Substitutions in an antibody Fv against exodeoxyribonuclease 7 small subunit

The target was the exodeoxyribonuclease 7 small subunit from Actinomycetes: MSTPEPTAEPTQTYEQAREELADVVRRLEAGGLTLEESLALWERGEQLAELCQHWLDRARERLAAAAPTDD

The starting Fv, numbered sequentially along each chain, was: VH: QVQLKQSDAELVKPGASVKISCKASGYSITSYALHWVKQKPEQGLDWIGYIILALGTTKYNEKFKDKVTLTADKSSSTASMHLNSLTSEDSAVYFCKRGKLAFEYWGQGTTLTVSS VL: DILMTQSHKFMSTSVGDRVSITCKASQDINIFFAWYQQKPGRSPKVLIYSASSRHTGVPDRFTGSGSGTDFTLTISNVQSEDLTDYFCQQKFSYPLTFGVGTKLELK

Folding the sequences together gives this model.
């Protein structure tokens, strides 16, 4: 029995991260949160935006690898 | 083009206070935190805290919470860092930075020298 | 606080070589990790964000890899301008923390 190696890939898909980010935005806009709750939610939103960008970067890399390089 | 322009170098005496500013241009400030980082000569980087310019909301590294106050002026897109009760340990280069991922930008740094 | 450890403060190499700089996090930080380059008297410049993505304008010879706790910056075909300081940073939890740096020197 062996331990799996750490992966470079996030566990959430682009769609999952984007949907959670939309929810974070809705909750921040609705108001009624304490300062602490708002900061935690904003910080989670920053992470989700990074996950979304990671998946977009991966998609761009896959498209570039499938096409002839321009040189 | 996104630019972060910091105020000029400061030479101050121990016990004084100083304000270091960071003016942002070329982007909307509402979505991003502006972070402050301290670098002493021959040493690494210490994260000081952030401010969300549109909201004025701040978070501080506990190490700096009694030394530093972060403020923002939304109308001028300028953030400021106020350091109080200066000692020689506060002599450093201070950076503001904003954005993340492919769009991270740093100010040029502000050198603070605290000398008697 | 999450400790970021760069095991080598100094590394020697030659122009044209391949070198790898490592950084370990004291806990799993997923991909919320960046590499910075800093030349004397200048601001840090982000090279790699999200563990493996190159920032705008960063040459292909810079490659970031790893996730979780073990991260590597690989510089292929080292150039003379690459002989400077490199810092890692975690962006997973506050306070944000940096490694102490690795200085890449001419052998």
């Amino acid at each position: 029995m062996s331990t799996p190696e750490p992966t470079a890939e996030p566990t959430q898909t682009y769609e999952q991260a984007r949907e959670e980010l939309a929810d974070v935005v809705r909750r921040l806009e609705a108001g009624g949160l304490t300062l602490e709750e708002s900061l935690a939610l904003w910080e989670r939103g920053e992470q989700l935006a990074e996950l979304c960008q990671h998946w977009l970067d991966r998609a761009r890399e896959r498209l570039a690898a499938a096409a002839p390089t321009d040189d | 083009q996104v630019q972060l322009k910091q105020s000029d170098a400061e030479l101050v005496k121990p016990g004084a206070s100083v304000k270091i500013s960071c003016k942002a241009s070329g982007y909307s400030i509402t979505s991003y935190a502006l972070h402050w980082v301290k670098q002493k000569p021959e040493q690494g980087l210490d994260w000081i805290g952030y401010i969300i310019l549109a909201l004025g909301t701040t978070k501080y590294n506990e190490k700096f919470k009694d030394k530093v106050t972060l403020t923002a002026d939304k109308s001028s897109s300028t953030a400021s860092m106020h350091l109080n009760s200066l000692t020689s340990e506060d002599s450093a280069v201070y950076f503001c930075k904003r954005g993340k991922l492919a769009f991270e930008y740093w100010g040029q740094g502000t050198t603070l020298t605290v000398s008697s | 606080d999450i400790l970021m450890t760069q095991s080598h403060k100094f590394m020697s190499t030659s122009v044209g070589d391949r070198v790898s700089i490592t950084c370990k996090a004291s806990q799993d930080i997923n991909i919320f990790f960046a590499w910075y380059q800093q030349k004397p008297g200048r601001s840090p410049k982000v090279l790699i964000y999200s563990a493996s993505s190159r920032h705008t304008g960063v040459p292909d010879r810079f490659t970031g890899s790893g996730s979780g706790t073990d991260f590597t910056l690989t510089i292929s075909n080292v150039q003379s301008e690459d002989l400077t300081d490199y810092f890692c940073q975690q962006k997973f939890s506050y306070p944000l923390t940096f490694g102490v740096g690795t200085k890449l020197e001419l052998k």

All structures and binding outcomes here were computed predictions, and none was measured in an experiment.

Grafting heavy K100E and light S52G/Y94R onto the starting Fv left its predicted grip about unchanged. Neither molecule could be placed reliably on the target, so there were no contacts to compare, and the start remained the working design.

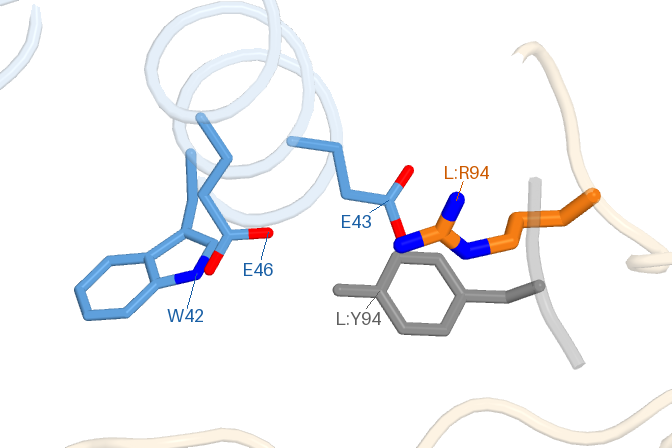
Light Y94R, with the old side chain in gray, the new one in orange and target W42, E43 and E46 in blue. Only one of the repeated predictions is pictured each time, with dashes for its possible hydrogen bonds; some don't hold up in repeat predictions, and the text doesn't count them.

In terms of predicted binding, heavy S31K with light F32R was a step backward. It added positive charge to the first CDR of each chain, but the binding mode stayed undefined and offered no explanation.

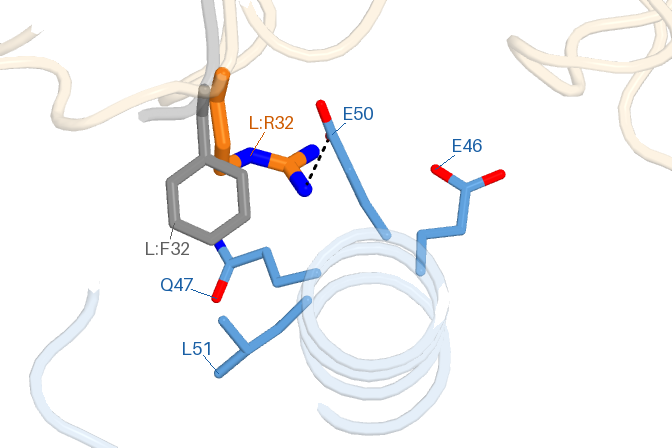
Light F32R with target E46, Q47, E50 and L51.

With heavy K100R and light S52R, the complex was predicted to be more stable, and this became the working design. A defined binding mode now appeared. Heavy R100, in CDR-H3, lay against target E46 and formed a salt bridge with it. Light R52, in CDR-L2, paired with target E9 and E61, although it also rested against the like-charged target R58. Arginine's long reach and broad guanidinium group suit carboxylates, which may have helped settle the Fv, but the gain could not be assigned to either substitution alone.

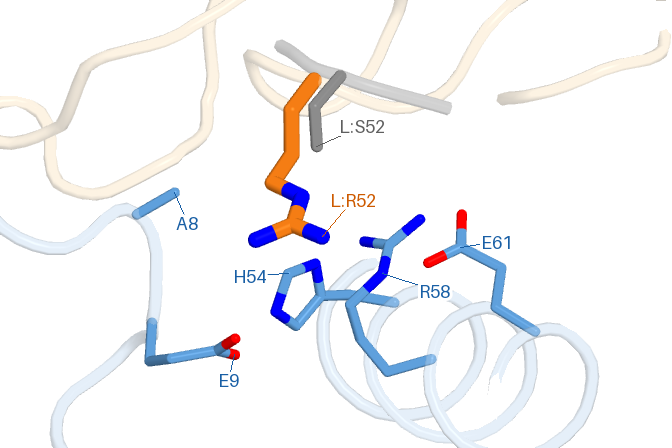
Light S52R with target A8, E9, H54, R58 and E61.

Heavy A33M was probably a neutral change for modelled binding. The CDR-H1 alanine touched only target W42, whereas methionine also reached E43 and E46, and heavy L55 came against target W42 as well. There was evidently room for a longer side chain, but the added contact brought no clear benefit, so alanine stayed.

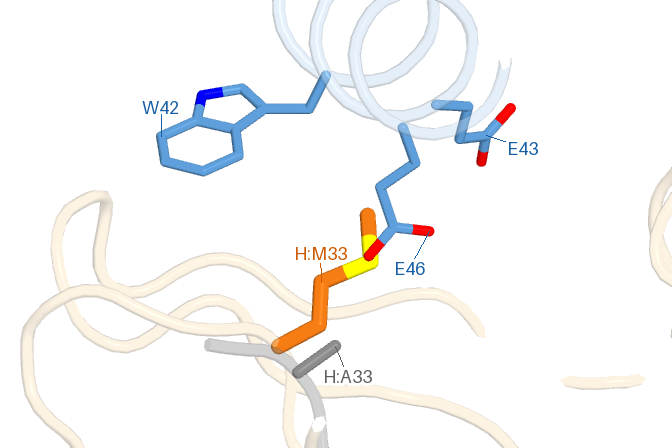
Heavy A33M with target W42, E43 and E46.

The design carrying heavy I52L and light R52Y was predicted to bind less tightly than the working design. Heavy I52, in CDR-H2, had sat against target W42, and light R52 had bridged to target E9 and E61; afterward the Fv had no dependable placement. Tyrosine cannot form those salt bridges and leucine branches differently from isoleucine, so either could have contributed.

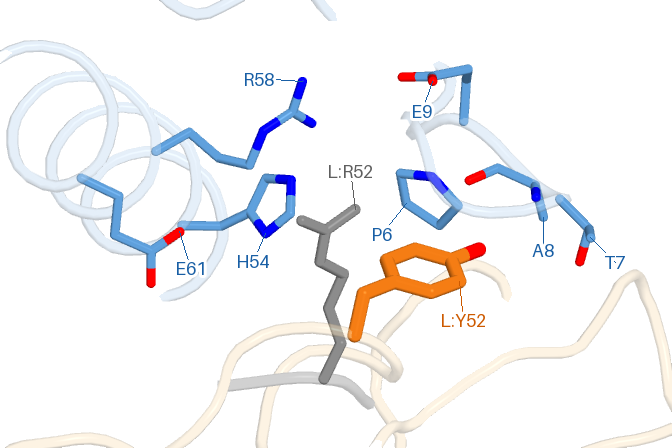
Light R52Y with target residues including E9, H54, R58 and E61.

Introducing light S53D loosened the working design's predicted grip. This CDR-L2 serine had hydrogen-bonded to target D57 and R58, and with aspartate the binding mode became uncertain. A hydroxyl can both donate and accept hydrogen bonds, which suits such a mixed pair, whereas a carboxylate was probably repelled by target D57.

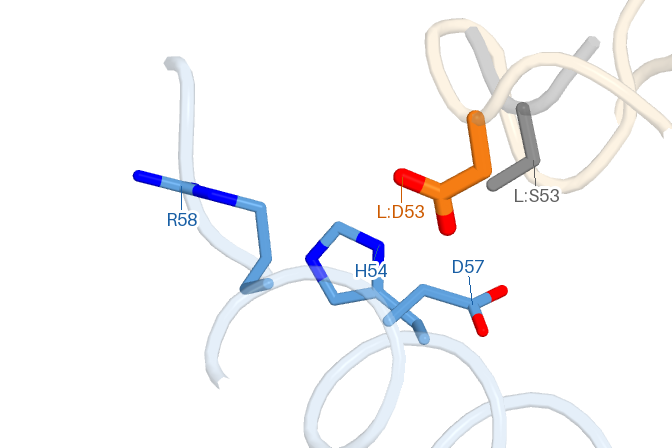
Light S53D with target H54, D57 and R58.

For computed binding, heavy Y50W was a step down from the working design. The CDR-H2 tyrosine had made a hydrogen bond to target E43, and the tryptophan design could not be positioned with confidence. An aromatic ring was apparently not enough, perhaps because the hydroxyl was needed or the indole was too bulky.

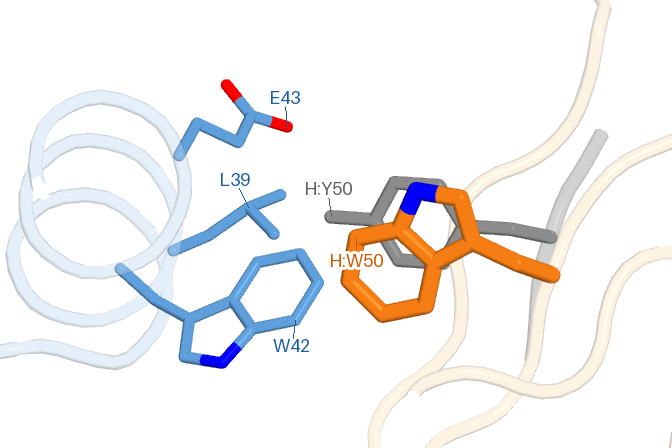
Heavy Y50W with target L39, W42 and E43.

Once the Fv acquired heavy L101R and light F32I, the complex was expected to be far less stable. Heavy L101, in CDR-H3, had lain against target E50 and Q53, and light F32, in CDR-L1, against target Q47, E50 and L51. No clear binding mode survived. Both substitutions changed nonpolar side chains around target E50, so disturbed packing may have outweighed any attraction between that glutamate and the new arginine.

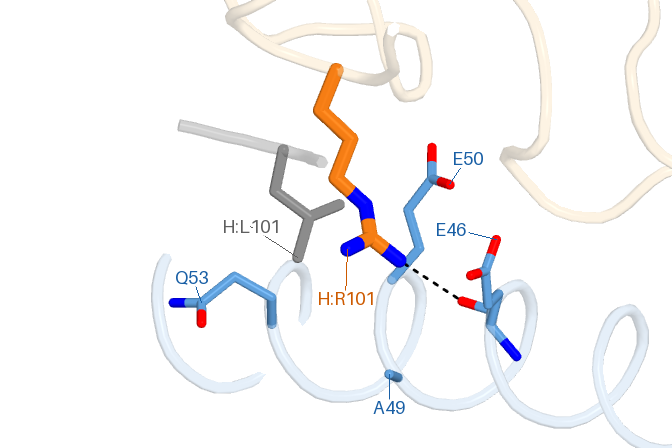
Heavy L101R with target E46, A49, E50 and Q53.

Light I31L/R52P probably made a much worse binder, by the prediction. Light I31, in CDR-L1, had nestled against target P10, L51 and H54, while light R52 had supplied the salt bridges to target E9 and E61. The new design had no settled position on the target. Proline removes that charge and constrains the backbone, but the reshaped side chain at light 31 could also have been responsible.

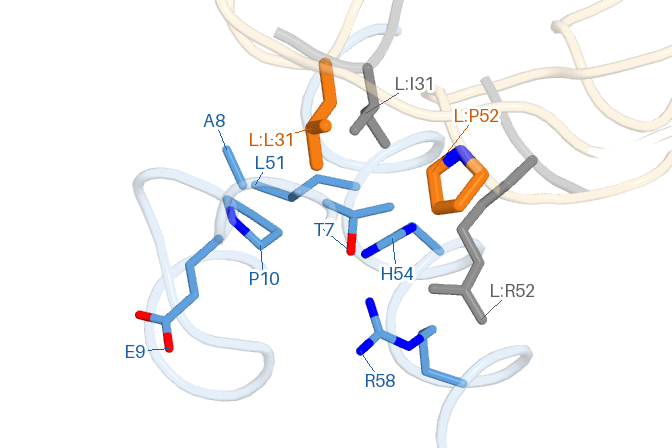
Light I31L/R52P with target residues including E9, P10, L51, H54 and R58.

The design with heavy H35Y/A102K and light S50T was predicted to bind far more tightly, and it became the working design. Heavy H35, in CDR-H1, had made no consistent contact, whereas the longer tyrosine hydrogen-bonded to target E46. Light S50, in CDR-L2, had touched and hydrogen-bonded to target E50; threonine gave up that bond but lay against both E50 and H54. Heavy A102, in CDR-H3, had also lacked a regular partner, and lysine there came near target R60, hardly an attractive pairing.

Elsewhere, heavy Y50 settled against target E43, while the contacts of light F32 with target L51, light R52 with target E9 and light S67 with the target T7 backbone disappeared. The tyrosine's hydrogen bond and the threonine's extra methyl were plausible sources of the gain, but none of the substitutions was tried separately.

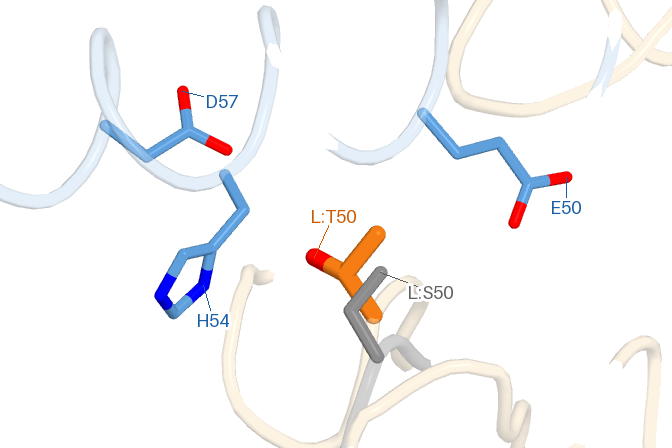
Light S50T with target E50, H54 and D57.

Putting heavy R100H and light S53H into this working design greatly weakened its predicted hold. Heavy R100 had by now been bridging to both target E46 and E50, and light S53 had been hydrogen-bonded to target D57. With the histidines, the Fv's placement became unreliable. Histidine is shorter than arginine, mostly uncharged and much bulkier than serine, so it may have fitted poorly at either site.

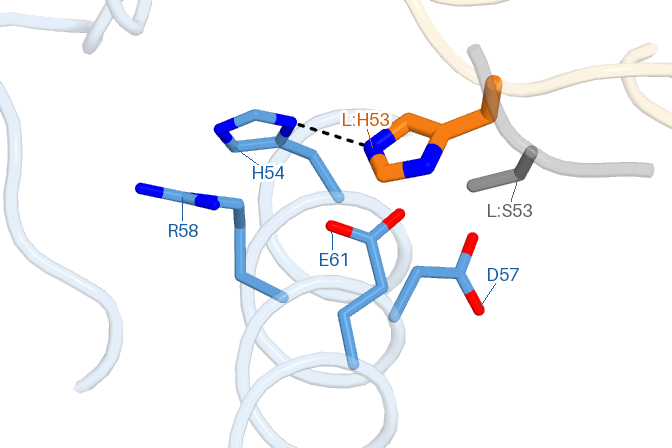
Light S53H with target H54, D57, R58 and E61.

In modelled binding, light R52S/K91S was a setback. Light R52 had lain against target R58 and paired with E61, whereas serine only grazed target H54. In CDR-L3, light K91 had just brushed target E50, and serine formed a hydrogen bond to it. The surroundings shifted too: heavy T57 moved from target L35 to L39, heavy K102 replaced heavy L101 against target Q53, light Y49 came against target D57, and light S67 lost a hydrogen bond to the target A8 backbone. The missing salt bridge seemed the likeliest cost, though the paired substitution and these shifts left that open.

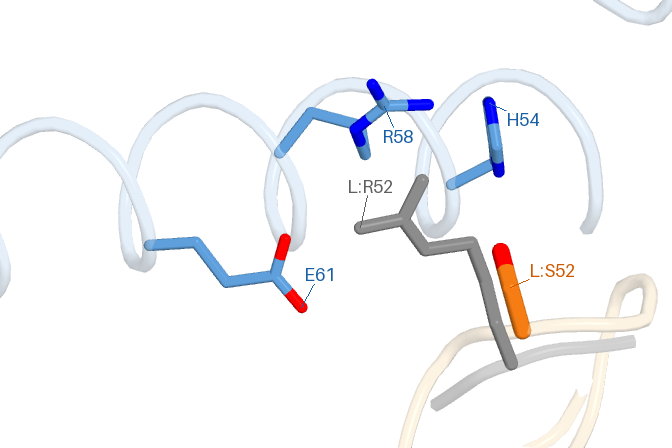
Light R52S with target H54, R58 and E61.

With heavy Y50N and light D28Y, the computed complex was far less stable. Heavy Y50 had spread across target L39, W42 and E43 and hydrogen-bonded to E43, while light D28, in CDR-L1, had only skimmed target E5, T7 and A8. No trustworthy arrangement emerged afterward. Asparagine cannot cover the surface that tyrosine does, which made the heavy substitution the stronger suspect, in keeping with the earlier loss from heavy Y50W.

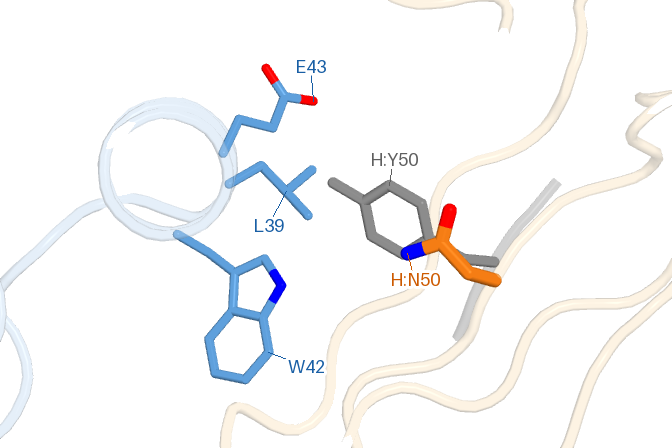
Heavy Y50N with target L39, W42 and E43.

Light I31L on its own was predicted to give a much poorer binder. Isoleucine had rested on target P10 and H54, and with leucine the binding mode was no longer well defined. The two side chains share size and hydrophobicity, so the position of the branch presumably mattered.

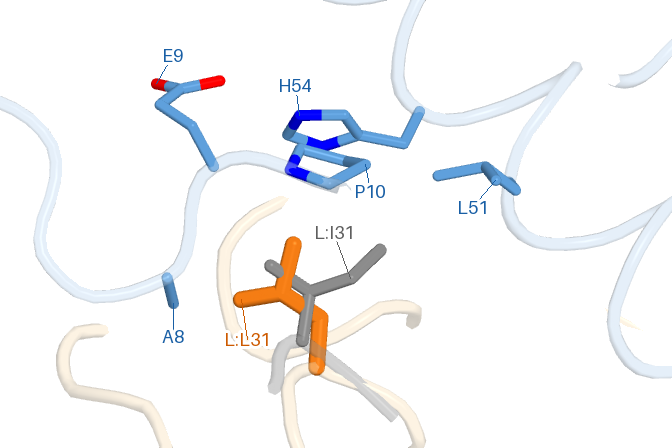
Light I31L with target A8, E9, P10, L51 and H54.

Taken alone, heavy T57L was expected to tighten binding, and it was carried into the working design. The CDR-H2 threonine had touched target L35; leucine lay against target S38 and L39 instead, and heavy L55 gained contact with target W42. A larger nonpolar side chain probably made a better match to this largely hydrophobic stretch of helix.

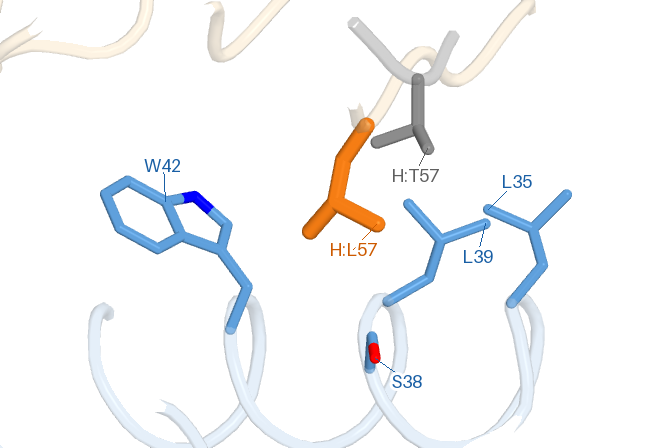
Heavy T57L with target L35, S38, L39 and W42.

Grafting light I31L onto the updated working design loosened its predicted grip, and isoleucine was kept. This time the binding mode held, and leucine touched target P10 and H54 just as isoleucine had. The contacts therefore did not explain the loss, although its direction agreed with the earlier result.

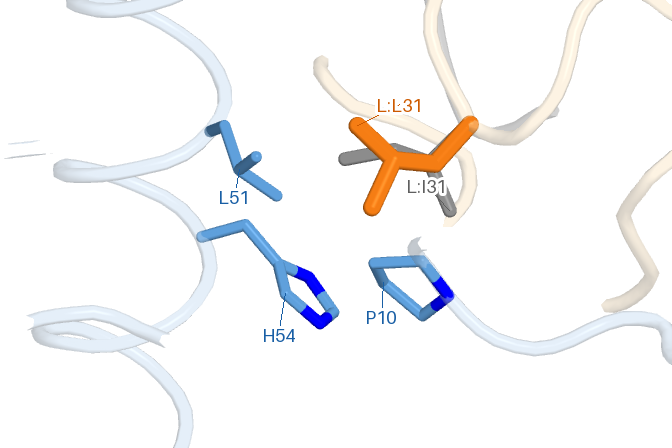
Light I31L with target P10, L51 and H54.

The best design overall carried heavy H35Y/T57L/K100R/A102K and light S50T/S52R. It was predicted to bind far better than the start, with moderate confidence in the modelled interface. Its sequence was: VH: QVQLKQSDAELVKPGASVKISCKASGYSITSYALYWVKQKPEQGLDWIGYIILALGLTKYNEKFKDKVTLTADKSSSTASMHLNSLTSEDSAVYFCKRGRLKFEYWGQGTTLTVSS VL: DILMTQSHKFMSTSVGDRVSITCKASQDINIFFAWYQQKPGRSPKVLIYTARSRHTGVPDRFTGSGSGTDFTLTISNVQSEDLTDYFCQQKFSYPLTFGVGTKLELK

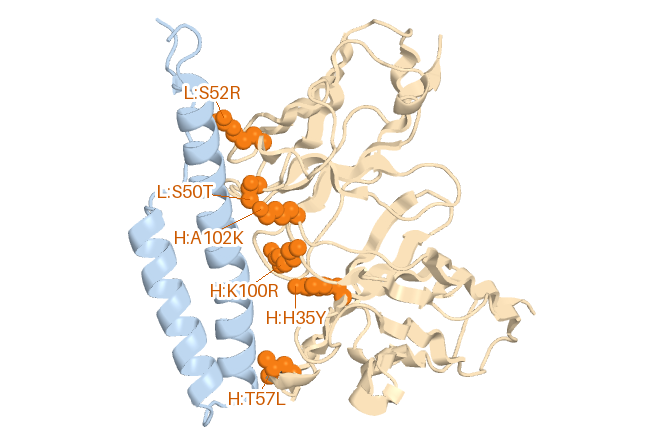
The final complex, with the target in pale blue, the Fv in pale orange and the side chains that differ from the start as orange spheres.

For this target, the predictions favored nonpolar cover at one end of the site, with heavy A33, I52 and L55 around target W42 and heavy L57 on target S38 and L39. Along the acidic middle they favored hydrogen-bond donors and long cations: heavy Y50 and K59 at target E43, heavy Y35 and light Y94 at target E46, and heavy R100 spanning target E46 and E50. Heavy L101 and light F32 and T50 supplied packing around target E50. At the other end, the preferred residues were a beta-branched isoleucine at light 31 against target P10 and H54, a small hydroxyl at light 53 for target D57 and R58, and arginine at light 52 reaching target E61.

The clearest things to avoid, each predicted to weaken binding by itself, were leucine at light 31, aspartate at light 53 and tryptophan at heavy 50, while methionine at heavy 33 bought nothing. Designs that replaced heavy R100, heavy L101, light F32 or light R52 also fared worse in the predictions, but always alongside another substitution, so the case for keeping each of those was less direct.